# Tuning a minibinder against an Actinomadura luciferase domain

The surface covered by this binder was mostly helical: a strip of leucine, valine and alanine side chains, dotted with serines and bordered by charged residues. It belonged to a luciferase domain-containing protein from Actinomadura, and the 67-residue minibinder laid two helices across it.

Target sequence: MADTAGENGGRLLEQVGSWPDVAVVRADCGLGSALAADGRQVLHLHGGDEAEFRLTRPVLERLGAALAGSGRVRVRPGGEWVAVRLDTDSDMALALSLTSVALKATTGTRAPSPCGALADVPG

Starting binder: NEEEEEAEEEIRFLEFLIRLLRETIEFFEELIKEKGEDEEEYEEYLRRAKAILRYYRRLRRRLRRRQ

A model of the two together, with the target as the first chain:
């Protein structure tokens, strides 16, 4: 697959994995890597060129339309996770902010929320 | 010219990111006031958000200089 896109996912995890109180672990969906805080996974990286971020319903109620309207973020109906392609430096800039949001938004959330990986595994 | 068009698109997207970050800060601030959440966790988030905001502004400035 694309050599550059896979490198961006690893770079993202190296950056955010250095933040306090987080760990890079295997994604609980079974595909790829994740960032976790206090046992809650907030970022999934399944193939290296796209990341999913658990933003939760309250965040998506406030910000989801703006995120979807940007053209850079896929928001699934009924989901709490959004997807971002990691192609450009501005995609990486967006991903940093979404990681930060996901970490804050999930600190009070107890329920697990499955990502979309099993439905969207490309070959 | 394609390079100028790409830089302009990136600047507009960074301006969107700056607005989004400010709205997100306000959103979590409202939640603290409404739900009485721990100010310590909000302050940690705020430190990260401010660092990201400075990064966005630096990127925007660099792109503007290339125009």
């Amino acid at each position: 697959m694309a050599d550059t896109a896979g490198e961006n996912g690893g770079r993202l995890l190296e950056q955010v994995g250095s933040w306090p109180d987080v760990a890079v672990v295997r994604a609980d969906c079974g595909l790829g890597s994740a960032l976790a805080a206090d046992g809650r996974q907030v970022l999934h990286l399944h193939g290296g060129d796209e990341a999913e971020f658990r933003l939760t319903r309250p965040v998506l109620e406030r910000l989801g339309a703006a995120l979807a309207g940007s053209g850079r973020v896929r928001v699934r109906p009924g989901g709490e996770w959004v997807a971002v392609r990691l192609d450009t430096d501005s995609d990486m800039a967006l991903a940093l902010s979404l990681t930060s949001v996901a970490l804050k938004a999930t600190t009070g959330t107890r329920a697990p929320s499955p990502c979309g990986a099993l439905a969207d595994v490309p070959g | 010219n394609e390079e100028e068009e790409e830089a302009e698109e990136e600047i507009r997207f960074l301006e969107f990111l700056i607005r989004l970050l400010r709205e997100t800060i306000e959103f979590f601030e409202e939640l603290i006031k409404e739900k009485g959440e721990d100010e310590e966790e909000y302050e940690e988030y705020l430190r990260r958000a401010k660092a990201i905001l400075r990064y966005y502004r630096r990127l925007r400035r660099r792109l503007r200089r290339r125009q």

All structures and binding outcomes here were predicted by computer, not measured. A script chose each round's substitutions and applied them to the template, meaning the best design so far.

## Round 1

The binder's second helix received phenylalanine in place of Tyr45 and threonine in place of Ile52. The old residues rested against the target's Lys104 and Ser97, respectively.

The variant ranked far lower. Phe45 reached the target's Ser100, Val101 and Lys104, but Thr52 only grazed Ser97, and the binder's Arg48 lost its hydrogen bond to the target backbone. The smaller, polar threonine may have loosened this helix's fit.

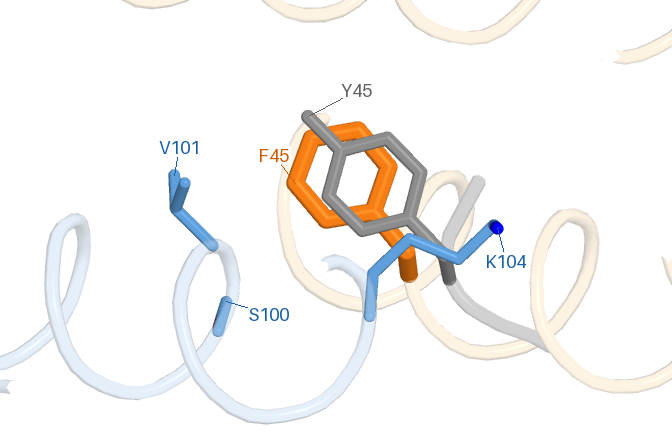
Phenylalanine (orange) in place of Tyr45 (gray), with the target's Ser100, Val101 and Lys104 in blue. The close-ups each come from a single predicted structure, whose polar contacts are dashed; the text counts only contacts that most of the models share.

## Round 2

Next came lysine in place of Phe13 and leucine in place of Arg48. Phe13, on the first helix, lay against the target's Arg72, Ser90 and Leu94. Arg48 touched the target's Trp19 and hydrogen-bonded to Ser100.

This pair ranked far lower, with no reliable placement on the target. Losing an aromatic face and a hydrogen-bond donor together probably undermined both helices.

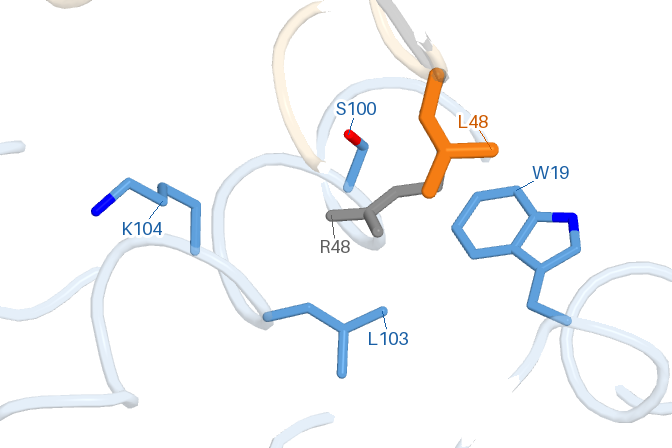
Leucine in place of Arg48, overlaid on the template's pose beside target residues Trp19 and Ser100.

## Round 3

This round put phenylalanine in place of Thr24, which touched the target's Leu63 and Val101, and tryptophan in place of Tyr55, which touched its Ala93 and Leu96.

The design ranked lower. Both rings kept those partners and Phe24 added the target's Leu98, but the binder's Leu20 lost contact with Leu63. Extra bulk may have crowded the first helix.

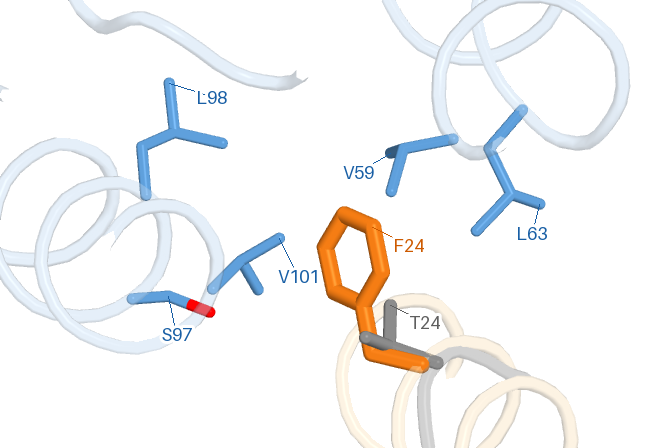
Phenylalanine in place of Thr24, near target residues Leu63, Leu98 and Val101.

## Round 4

The first helix took glutamine in place of Phe13, the ring against the target's Leu94, and proline in place of Glu23, a neighbor of the target's Leu63.

The result ranked far lower, and its pose was uncertain. Proline tends to disrupt helices and glutamine offers little hydrophobic surface, so either could have been responsible.

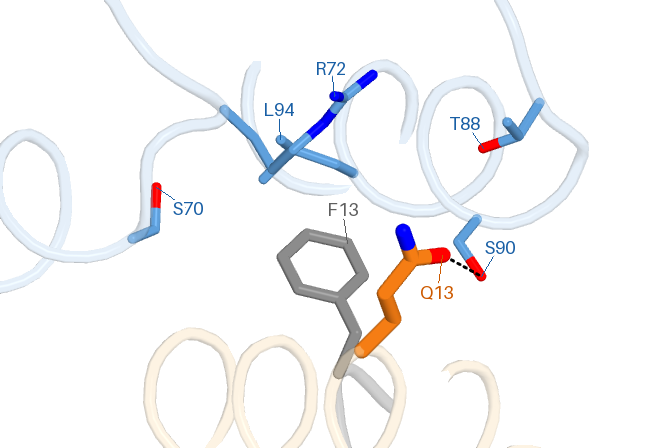
Glutamine in place of Phe13, near target residues Arg72, Ser90 and Leu94.

## Round 5

The lone substitution was lysine in place of Glu44, which sat on the second helix near the target's Asp21.

It ranked higher, and the variant became the template. Lys44 formed a salt bridge with Asp21, while the binder's Tyr45 gained contact with the target's Val101. Turning repulsion between negative charges into attraction was the likely benefit.

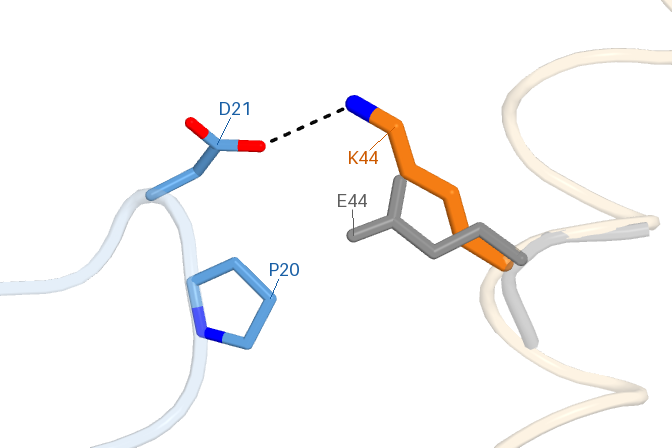
Lysine in place of Glu44, beside target residues Pro20 and Asp21.

## Round 6

Valine went in place of Leu20, and isoleucine in place of Tyr45. Leu20 had nestled against the target's Leu63 and Leu67, and Tyr45 against its Ser100, Val101 and Lys104.

The variant ranked far lower and could not be positioned with confidence. Both replacements were shorter and branched near the backbone, so they may have fallen short of the target.

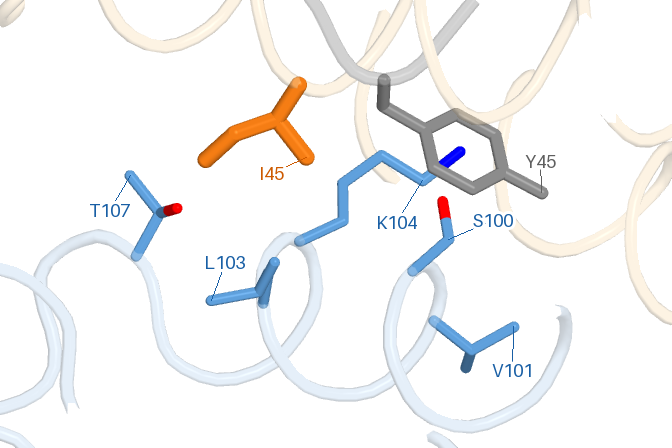
Isoleucine in place of Tyr45, near target residues Ser100, Val101 and Lys104.

## Round 7

Glutamate in place of Thr24 accompanied phenylalanine in place of Tyr45. The old residues both touched the target's Val101, from different helices.

Ranking higher, this design became the template. Glu24 stayed against Val101 and hydrogen-bonded to the target's Ser97, while Phe45 retained only the target's Lys104. Glutamate's reach to a polar partner plausibly helped, though neither substitution was tested alone.

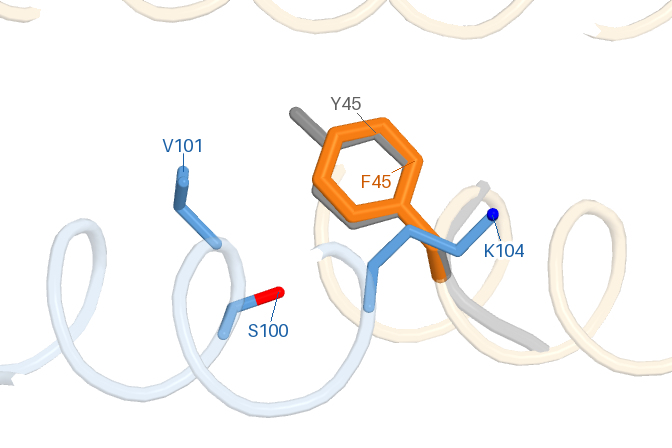
Phenylalanine in place of Tyr45, with target residues Ser100, Val101 and Lys104.

## Round 8

The substitutions were serine in place of Asn1, which had no lasting target contact, and arginine in place of Glu30, which formed a salt bridge with the target's Arg62.

Together they ranked far lower. Neither new residue engaged the target. The binder's Glu23 lost its own bridge to Arg62, and Glu24 left the target's Ser97 and Val101 to pair with that arginine. An added positive charge may have upset this network.

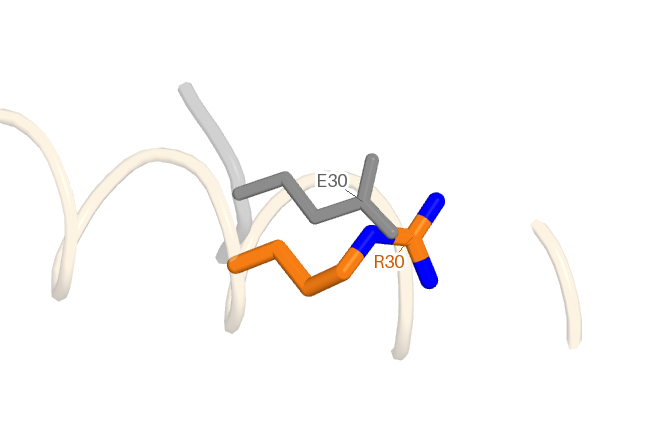
Arginine in place of Glu30, with the earlier binder overlaid on the new pose.

## Round 9

In the loop between the binder's helices, serine went in place of Asp38, which had no persistent partner on the target.

The ranking hardly moved, and the template was kept. Ser38 found no partner either, suggesting this side chain mattered little to the interface.

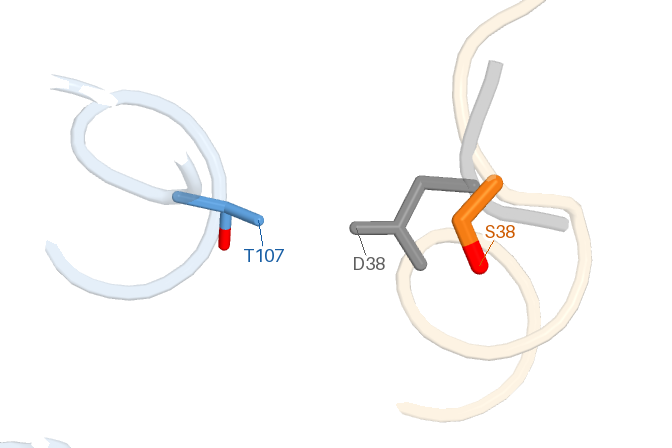
Serine in place of Asp38, with the target's Thr107.

## Round 10

This round combined glutamine in place of Phe13 with aspartate in place of Arg48. Phe13 still covered the target's Leu94, while Arg48 lay along its Trp19, Ser100 and Leu103.

The design ranked far lower, without a dependable pose. Beyond the lost ring, short, acidic aspartate probably could not reproduce arginine's packing or hydrogen bonds.

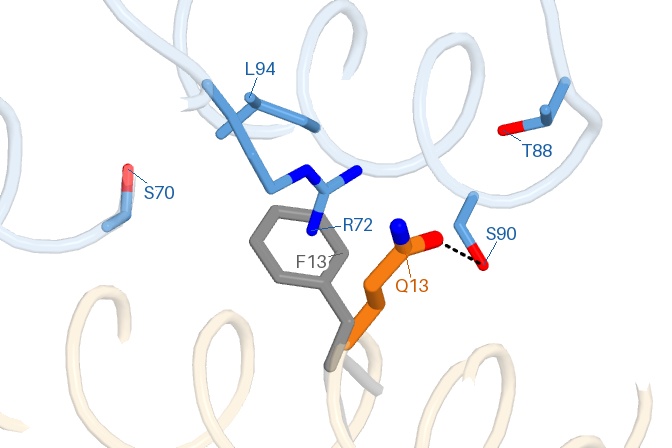
Glutamine in place of Phe13, with target residues Arg72, Ser90 and Leu94.

## Round 11

Arginine was tried in place of Glu10, which hydrogen-bonded to the target's Ser90, along with leucine in place of Phe28, which contacted its Val59, Val101, Lys104 and Ala105.

This variant ranked far lower, and its placement was too uncertain to read contacts. The target's nearby Arg72 may have repelled Arg10, or leucine may have underfilled the ring's space.

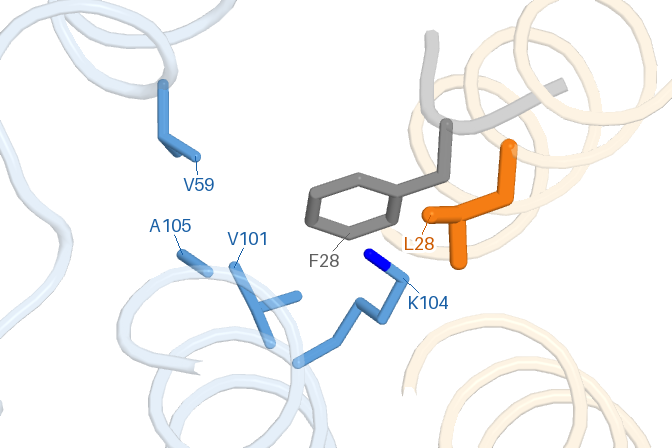
Leucine in place of Phe28, overlaid on the template's pose near target residues Val59, Val101, Lys104 and Ala105.

## Round 12

Tyrosine in place of Glu10 came with glutamate in place of Lys44. The old residues paired with the target's Ser90 and Asp21, respectively.

The combination ranked far lower and yielded no trustworthy pose. Glu44 presumably restored the repulsion relieved in round 5, while tyrosine's share remained unclear.

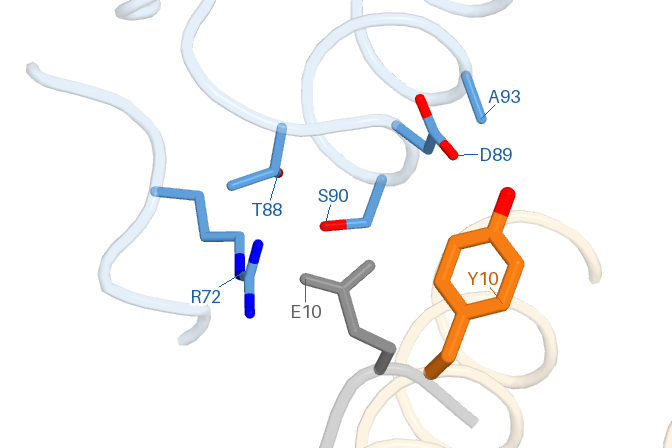
Tyrosine in place of Glu10, near target residues Arg72, Asp89 and Ser90.

## Round 13

The binder received arginine in place of Glu9, which made no sustained target contact, and isoleucine in place of Tyr56, which touched the target's Ala93 and hydrogen-bonded to its backbone.

This design ranked higher and took over as template. Arg9 stayed free and Ile56 merely brushed Ala93, but the binder's Leu14 and Ile52 gained contacts with the target's Ser90 and Ser97, respectively. Removing the ring may have let the helices settle, although the contacts did not clearly explain the gain.

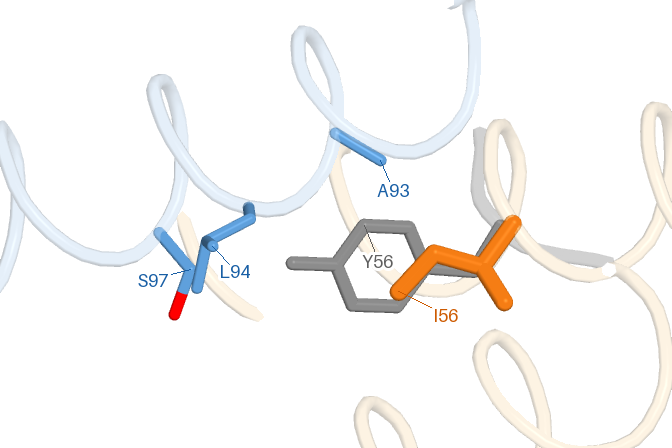
Isoleucine in place of Tyr56, near target residues Ala93, Leu94 and Ser97.

## Round 14

Aspartate went in place of Phe13, and lysine in place of Arg48. The ring had contacted the target's Arg72, Ser90 and Leu94, and the arginine its Trp19, Ser100 and Leu103.

The pair ranked lower. Asp13 kept only Arg72, and the binder's Glu10 lost its salt bridge to that residue. Lys48 touched Trp19 and Ser100 without arginine's hydrogen bonds. Both replacements seemed to be only partial stand-ins.

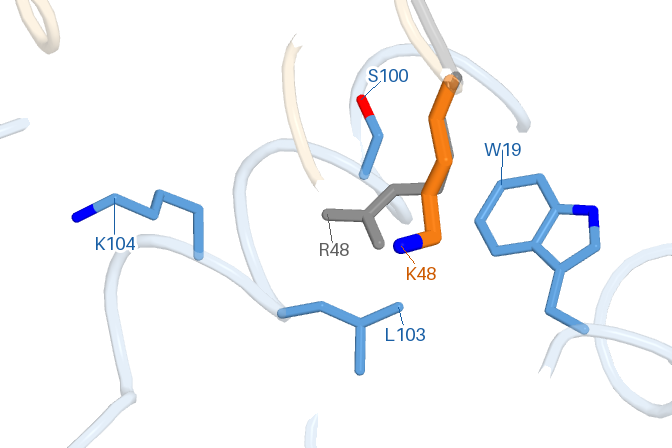
Lysine in place of Arg48, with target residues Trp19, Ser100 and Leu103.

## Round 15

Serine was put in place of both Glu24 and Phe27. The glutamate had engaged the target's Ser97 and Val101, and the ring its Pro58, Val59 and Arg62.

The variant ranked far lower. Ser24 scarcely reached Val101, Ser27 held no contact, and the binder's Glu30 and Glu37 lost their salt bridges. Serine was probably too small to cover this surface.

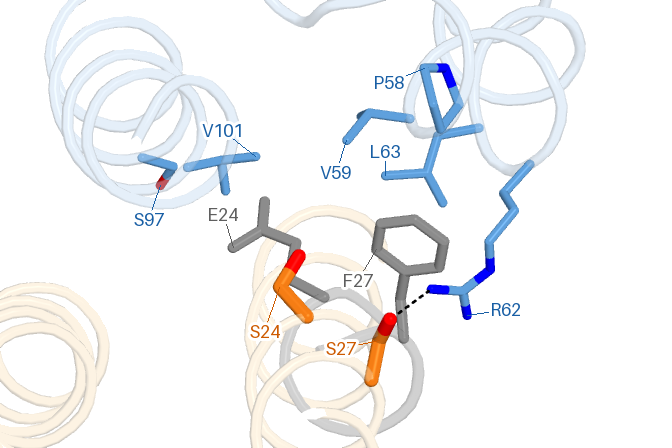
Serines in place of Glu24 and Phe27, near target residues Val59, Arg62, Ser97 and Val101.

## Round 16

Tryptophan went in place of both Phe16, which touched the target's Ala66 and Ser70, and Glu30, which paired with its Arg62.

The design ranked about level, so the template stayed. Trp16 met the target's Leu67 and Ser70, Trp30 found no steady partner, and the binder's Glu41 and Phe45 gained packing. Either those contacts offset the lost salt bridge, or the bridge was dispensable.

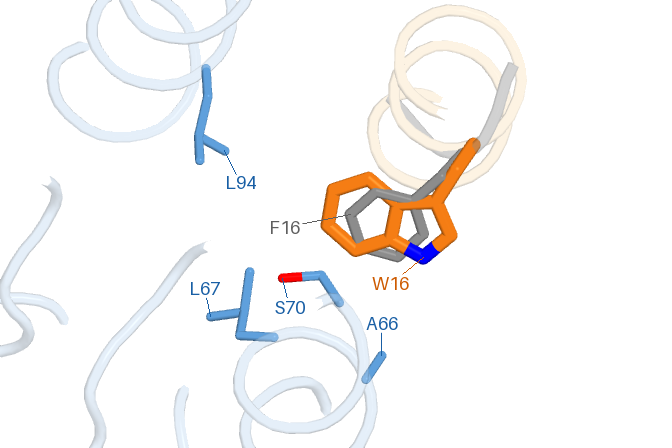
Tryptophan in place of Phe16, near target residues Ala66, Leu67 and Ser70.

## What this target wants from a binder

The best design came from round 13 and ranked far higher than the start, with a confidently predicted interface. It carried Arg9, Glu24, Lys44, Phe45 and Ile56.

Final binder: NEEEEEAEREIRFLEFLIRLLREEIEFFEELIKEKGEDEEEYEKFLRRAKAILRYIRRLRRRLRRRQ

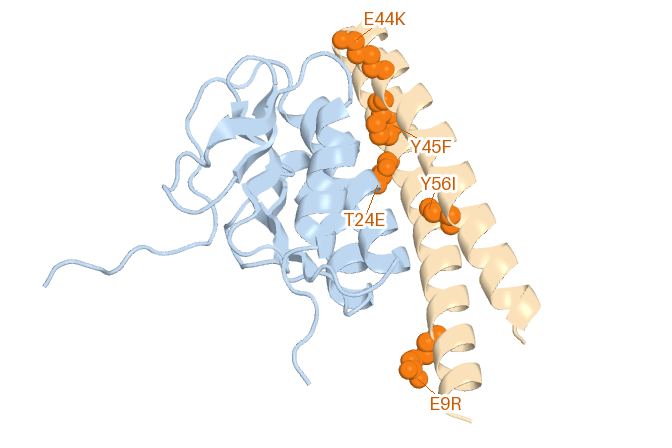
The final complex, with the target pale blue, the binder pale orange and the substituted side chains as orange spheres.

The predictions favored a hydrophobic stripe along the binder's first helix: Phe13 and Leu17 against the target's Leu94, Leu20 against its Leu63 and Leu67, and Phe27 and Phe28 over its Val59 and Val101. On the second helix, they favored a ring at position 45, isoleucine at 52, and Arg48 reaching the target's Trp19 and Ser100.

Around that core, they favored complementary polar groups: Lys44 opposite the target's Asp21, Glu24 reaching its Ser97, Glu10 by its Arg72 and Ser90, and acidic residues near its Arg62. Only Lys44's benefit was isolated, so the other preferences remained inferences.

Designs generally ranked lower when core residues became smaller or polar, position 24 gained a ring, proline entered the first helix, or like charges faced each other. Serine at 38 and tryptophans at 16 and 30 were tolerated, with no predicted gain.